Antibody Fv variants against signal peptidase I

The target is signal peptidase I from Bacillales: MTISLSLVLSACSGIEDEPEAMTDLKTEESLQEVSQDDSTFSIEWLVDSMDRGNHDLDTDVHGKLVVSKNVEPLERGDIIYYEHNQGEHIGRVVGLPGETIEIKKGQVFIDSRKLDTFYGTASVRGDGEKEYFEKTPKENYDSAAMKEYFQTSMEPVVVKDHTVFVLVDHWWRGYDSRYFGLIPNSEIKGVIVGHEKN

The starting Fv, numbered sequentially along each chain: VH: EVQLVESGGGLVQPGGSLRLSCAASGFTISDSYMHWVRQAPGKGLEWVAYIDVPFGMRYYADSVKGRFTISADTSKNTAYLQMNSLRAEDTAVYYCARNPDYRGDRGLFIGYWGQGTLVTVSS VL: DIQMTQSPSSLSASVGDRVTITCRASQSIYNRLAWYQQKPGKAPKLLIYSASYLQSGVPSRFSGSRSGTDFTLTISSLQPEDFATYYCQQYFSDPYTFGQGTKVEIK

The two are predicted to dock like this:
């Protein structure tokens, strides 16, 4: 009985029967202008690791980033400023303690659920694989390299207590937990809450 | 110490080809934006191309699209400019260049320049 | 393509003079503008990035500013080693175009 149903379900499950996708309706795609106070400080960010085509975190476009020293609680979608291996980094919290993070063919999965958010897939300045190849002249890319990028995979990682798994929004333009592994909370200097008026 | 050494320049007839090399030391090009910038004799700077080496994304000036190809070989720590269908107006000193390091990451502008190699396209 | 219109094309100045070079972008590039110095027979050297930020090791007599799409490089008191050609470059959108250059000559 189970074997026969498994064969029929296997043929159908190749099409359906996946866990419900994980969403994030609370995280804004754009930072807001905010005022500083005693709990905040500002940083300059002049690289494009978080660029989705909108220059949202770029100091040259929107002014300095305002960082809150109040890092608890960390939530999925928060952008952290952290220090790792004597380097300064910004990244988005994707994985929280107790979760299992996997990347398959450029798609983030959390506890086997597809992360259906603007920051959950490989992109080039906000363009996914199909849109990128449709818009970009063939002389402007190495086909093998770009296929490998959009098909990026990472074996499952379990997020430990007092750590987070971090990704930049623009995966090909920055370093994050794909390279560093889990980021201890003790390395986090703050959470990006907005930018200064420029 | 970051160093960029260009080679492969010389005299070539119109319609000919050359491949320029940029041997890098003091850093690994696998983490770099590599540029070519040219300067015709007595003229200003003209950006030619760049490659985002980790992912092979390449961008070209309109004046060279379809004729020039920028590439990199990370095993040799070397960037290249393959120049085909050369014209008299391609005569220039060709500079290899690299992004600066910024906060342990890559800046978007040019921080380091090679010494240049002369390409002369003449019958 | 974003055009960078640089002026003047050349100027003559004496040691100690205040020198101002301008660069105009054909569209908004925000602060995505760098300045380079090039001496004869040499490769260019980065002076300023992000319109106004001095590169490490560059003397404080150099400064940069922006007003809309107009960018200015200022040398507050010209020194003998500052006689060179100066280029602006936008890095907001490919192709990353240069201005035509400003040659600063000894009077």
């Amino acid at each position: 009985m189970t074997i026969s149903l498994s064969l029929v379900l296997s043929a159908c499950s190749g099409i359906e029967d996946e866990p419900e996708a994980m969403t994030d309706l609370k995280t804004e795609e754009s930072l807001q202008e905010v005022s500083q106070d005693d709990s905040t400080f500002s940083i300059e960010w002049l690289v494009d690791s978080m660029d989705r085509g909108n220059h949202d975190l770029d100091t040259d476009v929107h002014g300095k980033l305002v960082v809150s020293k109040n890092v608890e609680p960390l939530e999925r979608g928060d952008i952290i400023y952290y220090e790792h291996n004597q380097g300064e980094h910004i990244g988005r919290v994707v994985g929280l303690p107790g979760e299992t993070i996997e990347i398959k063919k450029g798609q983030v999965f959390i506890d086997s659920r597809k992360l259906d958010t603007f920051y959950g897939t490989a992109s080039v300045r906000g363009d996914g694989e199909k849109e990128y190849f449709e818009k970009t002249p063939k002389e402007n890319y190495d086909s093998a390299a770009m296929k490998e990028y959009f098909q990026t995979s990472m074996e499952p990682v379990v997020v430990k207590d007092h750590t987070v798994f971090v990704l930049v929004d623009h995966w090909w333009r920055g370093y994050d937990s794909r390279y560093f592994g889990l980021i201890p909370n003790s390395e986090i200097k703050g959470v990006i809450v907005g930018h200064e008026k420029n | 110490e970051v160093q960029l050494v260009e080679s492969g320049g010389g005299l070539v007839q119109p319609g000919g080809s050359l491949r320029l090399s940029c041997a890098a030391s003091g850093f690994t090009i696998s983490d770099s934006y590599m540029h070519w910038v040219r300067q015709a004799p007595g003229k200003g700077l003209e950006w030619v191309a760049y490659i985002d080496v980790p992912f092979g994304m390449r961008y070209y000036a309109d004046s060279v699209k379809g004729r020039f190809t920028i590439s990199a070989d990370t095993s040799k720590n070397t960037a290249y400019l393959q120049m085909n269908s050369l014209r008299a107006e391609d005569t220039a000193v060709y500079y290899c260049a690299r992004n600066p390091d910024y906060r342990g990451d890559r800046g978007l502008f040019i921080g380091y320049w090679g010494q240049g190699t002369l390409v002369t396209v003449s019958s | 393509d974003i055009q960078m219109t640089q002026s003047p094309s050349s100027l003559s100045a004496s040691v100690g003079d205040r020198v101002t070079i301008t660069c105009r972008a054909s569209q908004s590039i925000y602060n995505r503008l760098a300045w380079y110095q090039q001496k004869p027979g040499k490769a260019p050297k980065l002076l300023i990035y992000s319109a106004s930020y001095l590169q490490s090791g560059v003397p404080s007599r150099f400064s940069g500013s922006r007003s809309g799409t107009d960018f200015t490089l200022t040398i507050s008191s010209l020194q003998p080693e500052d006689f060179a050609t100066y280029y602006c470059q936008q890095y907001f959108s490919d192709p990353y175009t240069f201005g035509q250059g400003t040659k600063v000559e000894i009077k």

All structures here are computed models, so every effect on binding is a prediction rather than a measurement.

1. The first variant combines heavy-chain p.Pro54Arg and p.Arg103Lys. Pro54, in CDR-H2, has no stable target contact, while Arg103, in CDR-H3, hydrogen-bonds to the target's Glu44 backbone, rests on Trp45 and forms a salt bridge with Glu88. The pair is predicted to boost binding greatly and becomes the running best. Lys103 keeps the hydrogen bond and salt bridge, and Arg54 grazes target Tyr175 and Tyr179. These modest changes do not explain so large a gain.

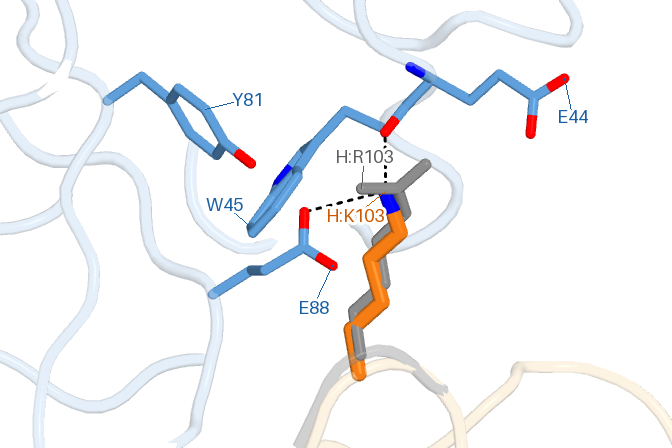
Heavy-chain p.Arg103Lys near target Glu44, Trp45 and Glu88, with the old side chain gray, the new one orange and target residues blue. Only one of the repeated predictions is pictured each time, with dashes for its possible hydrogen bonds; a bond that most other predictions lack is treated as absent in the text.

2. Next come heavy-chain p.Gly56Thr and p.Lys103Tyr with light-chain p.Tyr91Phe. Gly56 bonds backbone to backbone with target Asp142, Lys103 pairs with Glu88, and Tyr91 brushes Asp60. This is a far poorer predicted binder and is dropped. No reliable pose emerges. Tyrosine cannot supply lysine's charge, and threonine may strain a backbone suited to glycine.

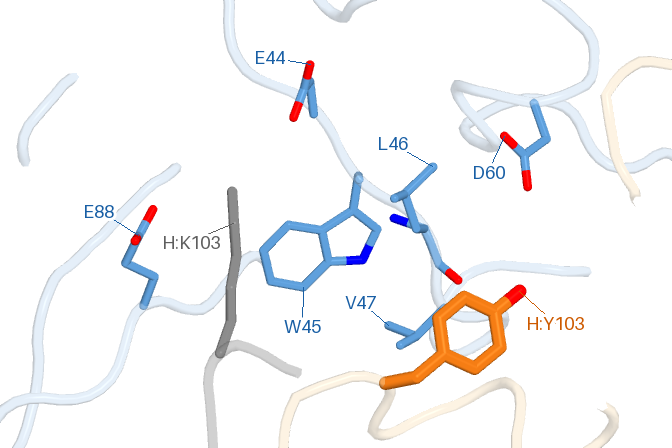
Heavy-chain p.Lys103Tyr, overlaid on the earlier pose, with target Glu44, Trp45 and Glu88.

3. Heavy-chain p.Phe55Ala comes with p.Leu108Tyr. Phe55 lies against target Tyr149 and Trp172, while Leu108 only skims Leu46, Asp48 and Arg173. Affinity is expected to be sharply reduced, so neither edit stays. The complex cannot be modeled with confidence. Alanine probably leaves the aromatic patch uncovered, though tyrosine could also crowd position 108.

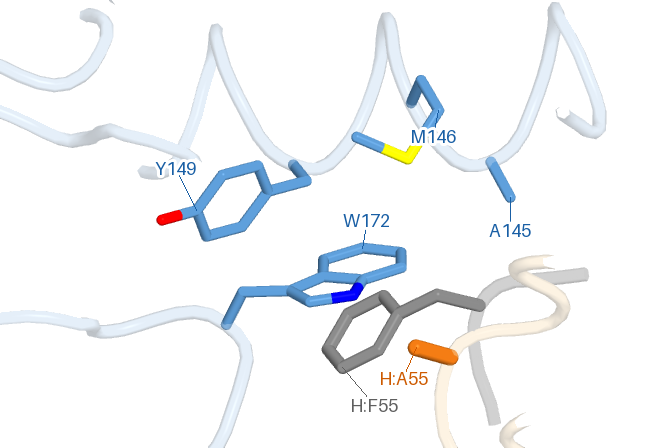
Heavy-chain p.Phe55Ala beside target Met146, Tyr149 and Trp172.

4. This variant carries heavy-chain p.Tyr102Leu plus light-chain p.Ser50Phe and p.Phe92His. Tyr102 covers target Leu46 and Val47, Ser50 hydrogen-bonds to Asp60, and Phe92 leans on His55. The set is predicted to diminish binding severely and is discarded. Its pose is uncertain, but losing the Tyr102 ring or putting a bulky group in serine's place could be responsible.

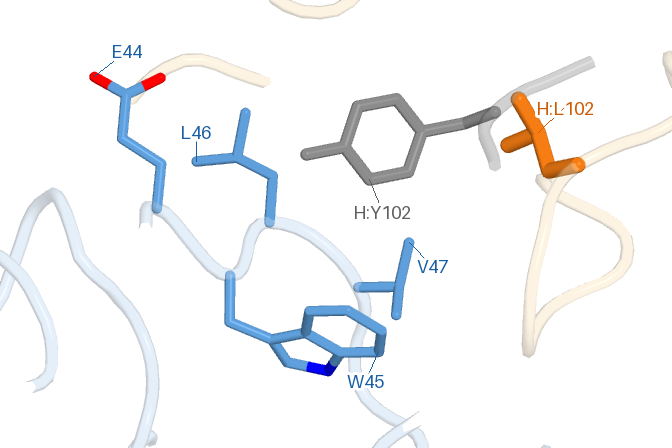
Heavy-chain p.Tyr102Leu beside target Glu44, Trp45, Leu46 and Val47.

5. Heavy-chain p.Arg54Tyr and p.Tyr59Lys alter peripheral CDR-H2 residues. Arg54 lightly touches target Tyr175 and Tyr179, and Tyr59 grazes Asn140. The result is a much poorer predicted binder, leaving the running best in place. There is no dependable pose, and such faint original contacts say little about why.

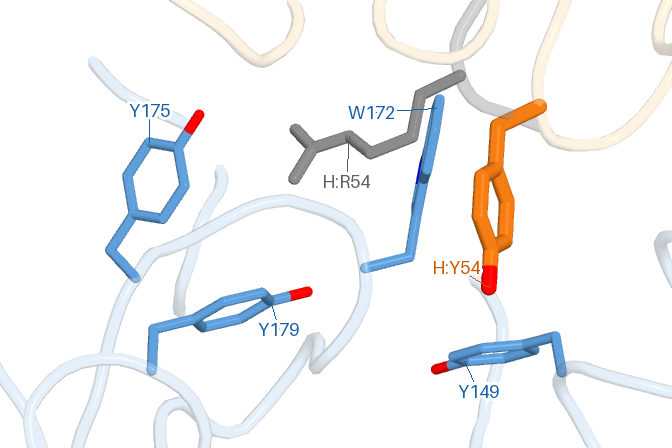
Heavy-chain p.Arg54Tyr among target Trp172, Tyr175 and Tyr179.

6. Heavy-chain p.Gly56Gln is paired with light-chain p.Ser50Thr. Gly56 has its backbone bond to target Asp142, and Ser50 its hydrogen bond to Asp60. Together the edits are expected to reduce affinity greatly and are set aside. The modeled placement is unreliable. As in variant 2, position 56 may lack room for a side chain, although threonine's extra methyl is also a suspect.

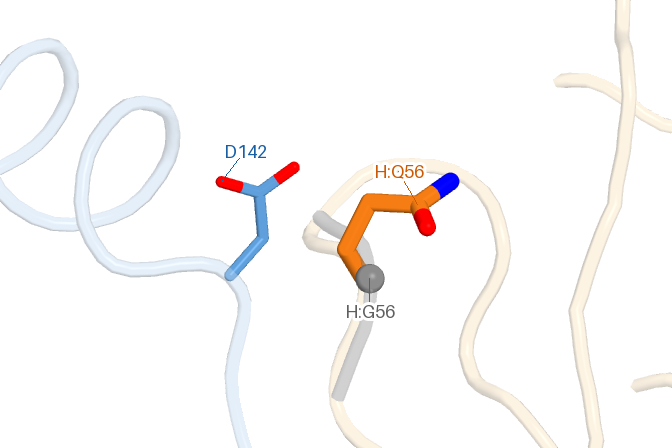
Heavy-chain p.Gly56Gln next to target Asp142.

7. The edits here are heavy-chain p.Asp31Ile and p.Arg58Leu. Asp31, in CDR-H1, hydrogen-bonds to target Tyr175. Arg58 packs against Asn140 and Tyr141 and bonds to both backbones. Predicted binding is essentially unchanged, and the running best stands. Ile31 merely brushes Tyr175, while Leu58 keeps the backbone bond to Asn140 and lies against Tyr141 and Asp142. Neither original charge seems essential, perhaps because position 58 works largely through its main chain.

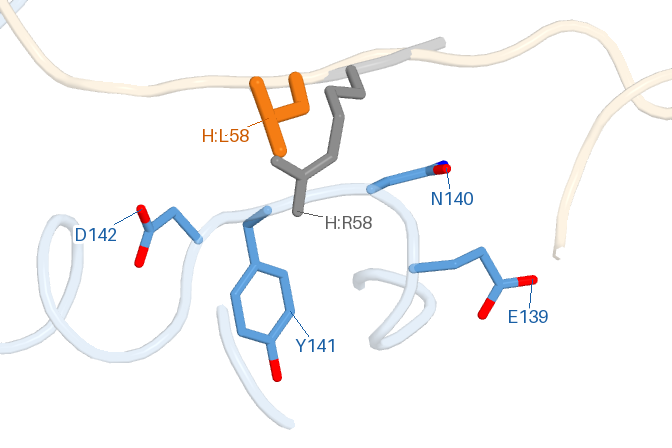
Heavy-chain p.Arg58Leu alongside target Asn140, Tyr141 and Asp142.

8. Heavy-chain p.Asp52Asn and p.Arg58Ser join light-chain p.Ser50Thr. Asp52 sits against target Trp172 and forms a salt bridge with Arg173, Arg58 holds Asn140 and Tyr141, and Ser50 bonds to Asp60. A steep drop in affinity is expected, and the edits are not kept. No trustworthy pose results. Neutralizing Asp52 is a plausible cause, but Thr50 also appears in variant 6, and serine offers less packing at 58.

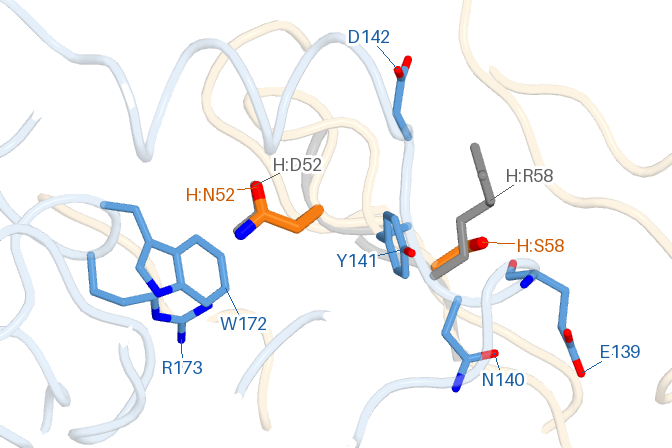
Heavy-chain p.Arg58Ser and p.Asp52Asn, overlaid on the earlier pose, with target Asn140, Tyr141, Trp172 and Arg173.

9. Now heavy-chain p.Tyr33Ile accompanies p.Asp105Glu. Tyr33 packs against and hydrogen-bonds to target Arg173, whereas Asp105 only skirts Val47 and the Arg173 to Tyr175 stretch. This is a far better predicted binder and takes over as the running best. Glu105 lies on target Trp45 and Val47 and hydrogen-bonds to His89, while Ile33 hardly reaches Arg173. Heavy-chain Arg54 gains bonds to the target's Trp172 and Gly174 backbones, and heavy-chain Arg106 to that of Trp172. Glutamate's extra methylene probably supplies useful reach, though the smaller residue at 33 may also help the loops settle.

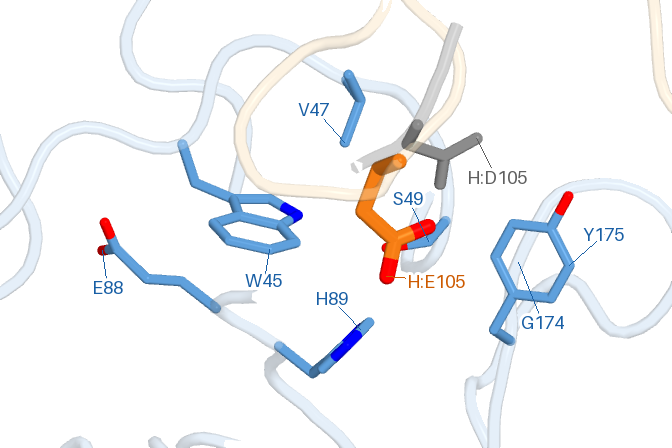
Heavy-chain p.Asp105Glu among target Trp45, Val47, His89 and Tyr175.

10. Heavy-chain p.Leu108Asn and p.Phe109Trp come with light-chain p.Asn31Ser. Leu108 rests on target Val47 and Asp48, Phe109 has no lasting contact, and Asn31 packs against and backbone-bonds to Asp60. The trio is expected to enhance affinity and is carried forward as the running best. Asn108 hydrogen-bonds to Asp48, Trp109 grazes Leu46 and Val47, and Ser31 stays on Asp60. Heavy-chain Tyr102 and Lys103 gain packing on target Trp45, although Lys103 loses its salt bridge. An amide plausibly suits the acidic Asp48 better than leucine does, but no edit is tested alone.

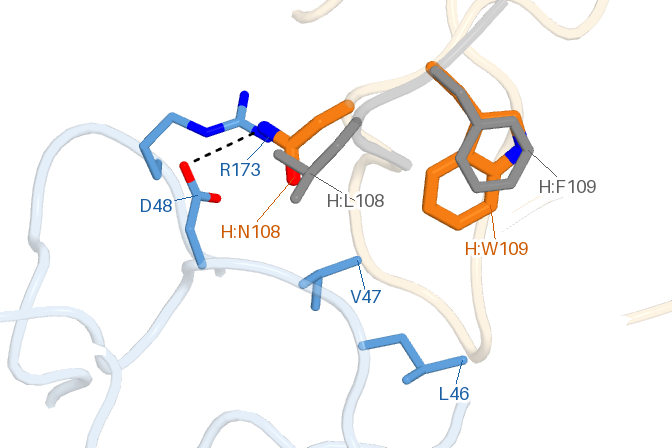
Heavy-chain p.Leu108Asn and p.Phe109Trp near target Leu46, Val47 and Asp48.

11. This variant combines heavy-chain p.Glu105Asp and p.Asn108Leu with light-chain p.Tyr53Thr. Glu105 touches target Trp45, Val47, His89 and the Tyr175 backbone, Asn108 bonds to Asp48, and Tyr53 bonds to Glu44 while covering Leu46. Binding is predicted to diminish greatly, so the set is rejected. Asp105 retains only Val47, Leu108 just brushes Arg173, and Thr53 has no consistent contact. The loss likely reflects a looser hold along the target's Glu44 to Asp48 loop.

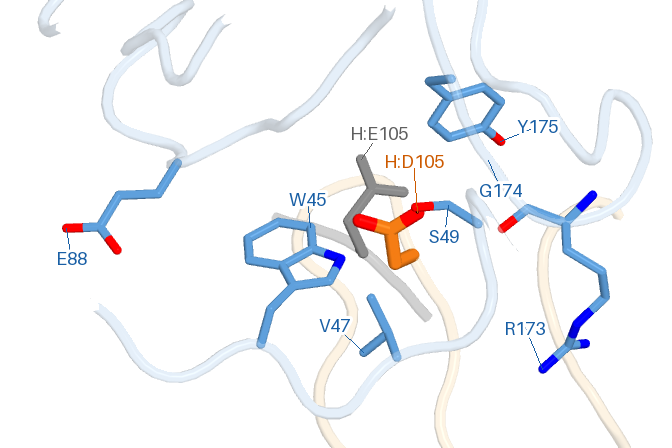
Heavy-chain p.Glu105Asp near target Trp45, Val47 and Tyr175.

12. Heavy-chain p.Tyr102Phe and p.Gly104Arg are tried with light-chain p.Tyr53Ile. Tyr102 covers target Trp45 to Val47 and bonds to the Glu44 and Leu46 backbones. Gly104 skims Gly87 to His89 and Tyr175, and Tyr53 holds Glu44 and Leu46. They give a far poorer predicted binder and go no further. The pose is unresolved. Both tyrosine hydroxyls are gone, which may cost hydrogen bonds, and arginine may not fit in glycine's place.

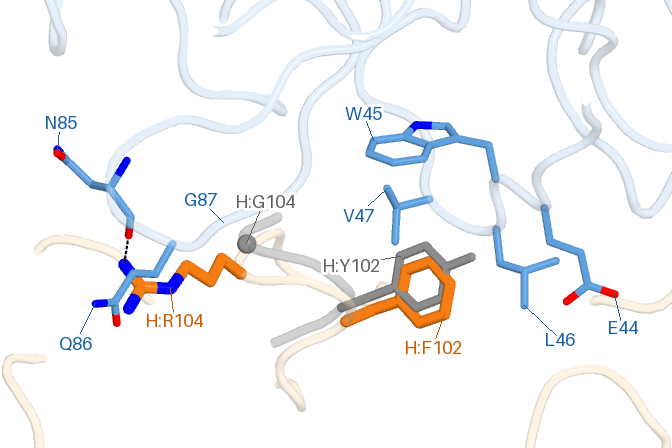
Heavy-chain p.Tyr102Phe and p.Gly104Arg with target Glu44 to Val47 and Asn85 to Gly87.

13. In the heavy chain, p.Tyr59Arg accompanies p.Arg106Thr. Tyr59 leans on target Asn140. Arg106 bonds to the Trp172 and Arg173 backbones and lies against Tyr175, despite Arg173's like charge. The pair is expected to reduce affinity and is not adopted. Arg59 bonds to the Asn140 backbone, but Thr106 only grazes Val47. Arginine's backbone bonds at 106 seem to outweigh any repulsion.

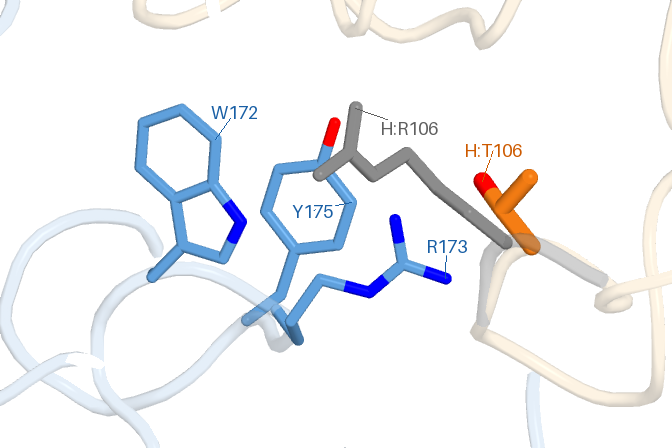
Heavy-chain p.Arg106Thr beside target Trp172, Arg173 and Tyr175.

14. Heavy-chain p.Arg54Pro, p.Glu105Asp and p.Asn108Leu restore starting residues. Arg54 bonds to the target's Trp172 and Gly174 backbones and rests on Tyr175, Glu105 reaches Trp45, Val47, His89 and Tyr175, and Asn108 bonds to Asp48. The reversions are predicted to diminish binding sharply and are dropped. Pro54 merely brushes Ala145, Asp105 keeps only the Tyr175 backbone bond, and Leu108 packs against Val47. Heavy-chain Tyr102 also loses its bonds to the target backbone, suggesting that these contacts support one another.

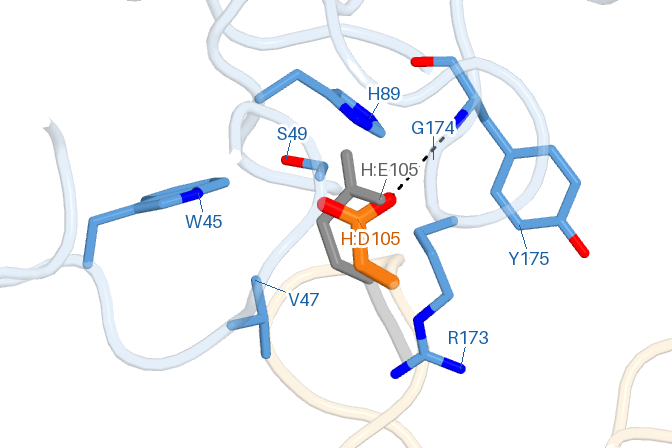
Heavy-chain p.Glu105Asp with target Trp45, Val47, His89 and Tyr175.

15. Heavy-chain p.Arg106Lys is combined with p.Asn108Gly. Arg106 engages target Trp172, Arg173 and Tyr175, and Asn108 bonds to Asp48. A large reduction in affinity is expected, so the running best holds. No convincing pose is found. Lysine keeps the charge but may not reproduce arginine's hydrogen bonds, while glycine removes the amide and could loosen CDR-H3.

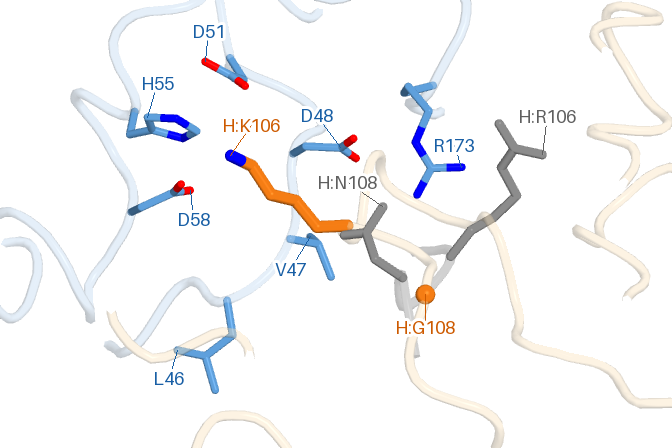
Heavy-chain p.Arg106Lys and p.Asn108Gly, overlaid on the earlier pose, with target Val47, Asp48 and Arg173.

16. Light-chain p.Tyr30Met, p.Tyr49Thr and p.Ser50Gly come together. Tyr30 rests on target Val61, framework Tyr49 grazes Leu46, and Ser50 now packs against Leu46. This is a poorer predicted binder and is not retained. Met30 keeps Val61 and adds His55, but Thr49 and Gly50 make no stable contact. Uncovering the hydrophobic Leu46 is the likelier cost.

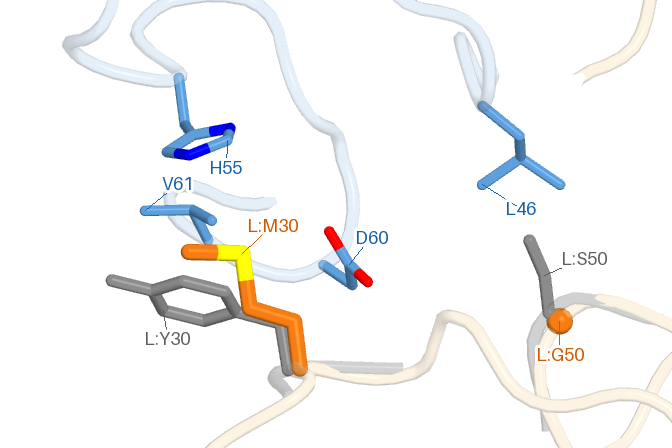
Light-chain p.Tyr30Met and p.Ser50Gly with target Leu46, His55 and Val61.

The overall best is variant 10, a far better predicted binder than the start, with a confidently modeled interface. It carries heavy-chain p.Tyr33Ile, p.Pro54Arg, p.Arg103Lys, p.Asp105Glu, p.Leu108Asn and p.Phe109Trp, plus light-chain p.Asn31Ser.

Its sequence is: VH: EVQLVESGGGLVQPGGSLRLSCAASGFTISDSIMHWVRQAPGKGLEWVAYIDVRFGMRYYADSVKGRFTISADTSKNTAYLQMNSLRAEDTAVYYCARNPDYKGERGNWIGYWGQGTLVTVSS VL: DIQMTQSPSSLSASVGDRVTITCRASQSIYSRLAWYQQKPGKAPKLLIYSASYLQSGVPSRFSGSRSGTDFTLTISSLQPEDFATYYCQQYFSDPYTFGQGTKVEIK

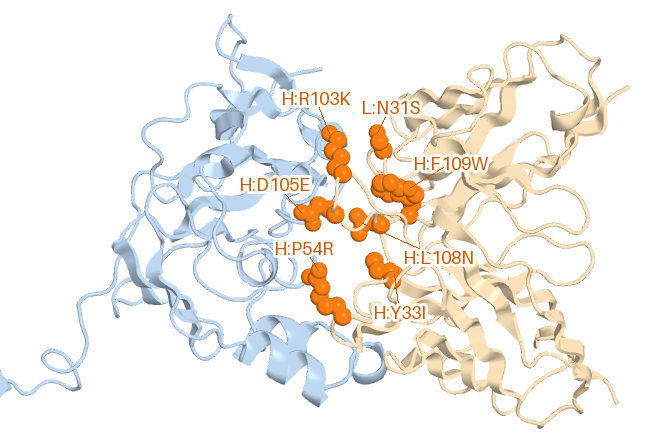
The final complex, with the target pale blue, the binder pale orange and side chains that differ from the start as orange spheres.

The predictions favor a binder that grips two target loops. Along Glu44 to Asp48 and nearby Glu88 and His89, they favor side chains that can both pack and hydrogen-bond: heavy-chain Tyr102, Lys103, Glu105 and Asn108, and light-chain Tyr53. Along Trp172 to Tyr175, they favor long donors that reach the backbone, heavy-chain Arg54 and Arg106, with acidic Asp52 opposite target Arg173. Heavy-chain Phe55 and Met57 provide hydrophobic cover around target Met146, Tyr149 and Trp172, while light-chain Arg32 complements target Asp58 and Asp60.

Heavy-chain positions 31 and 58 appear to tolerate aliphatic residues. The models argue against adding side chains at heavy-chain Gly56 or Gly104, shortening Glu105 or Arg106, removing the rings of Phe55 or Tyr102, and changing light-chain Ser50. Every variant has several edits, so these position-by-position preferences remain inferences.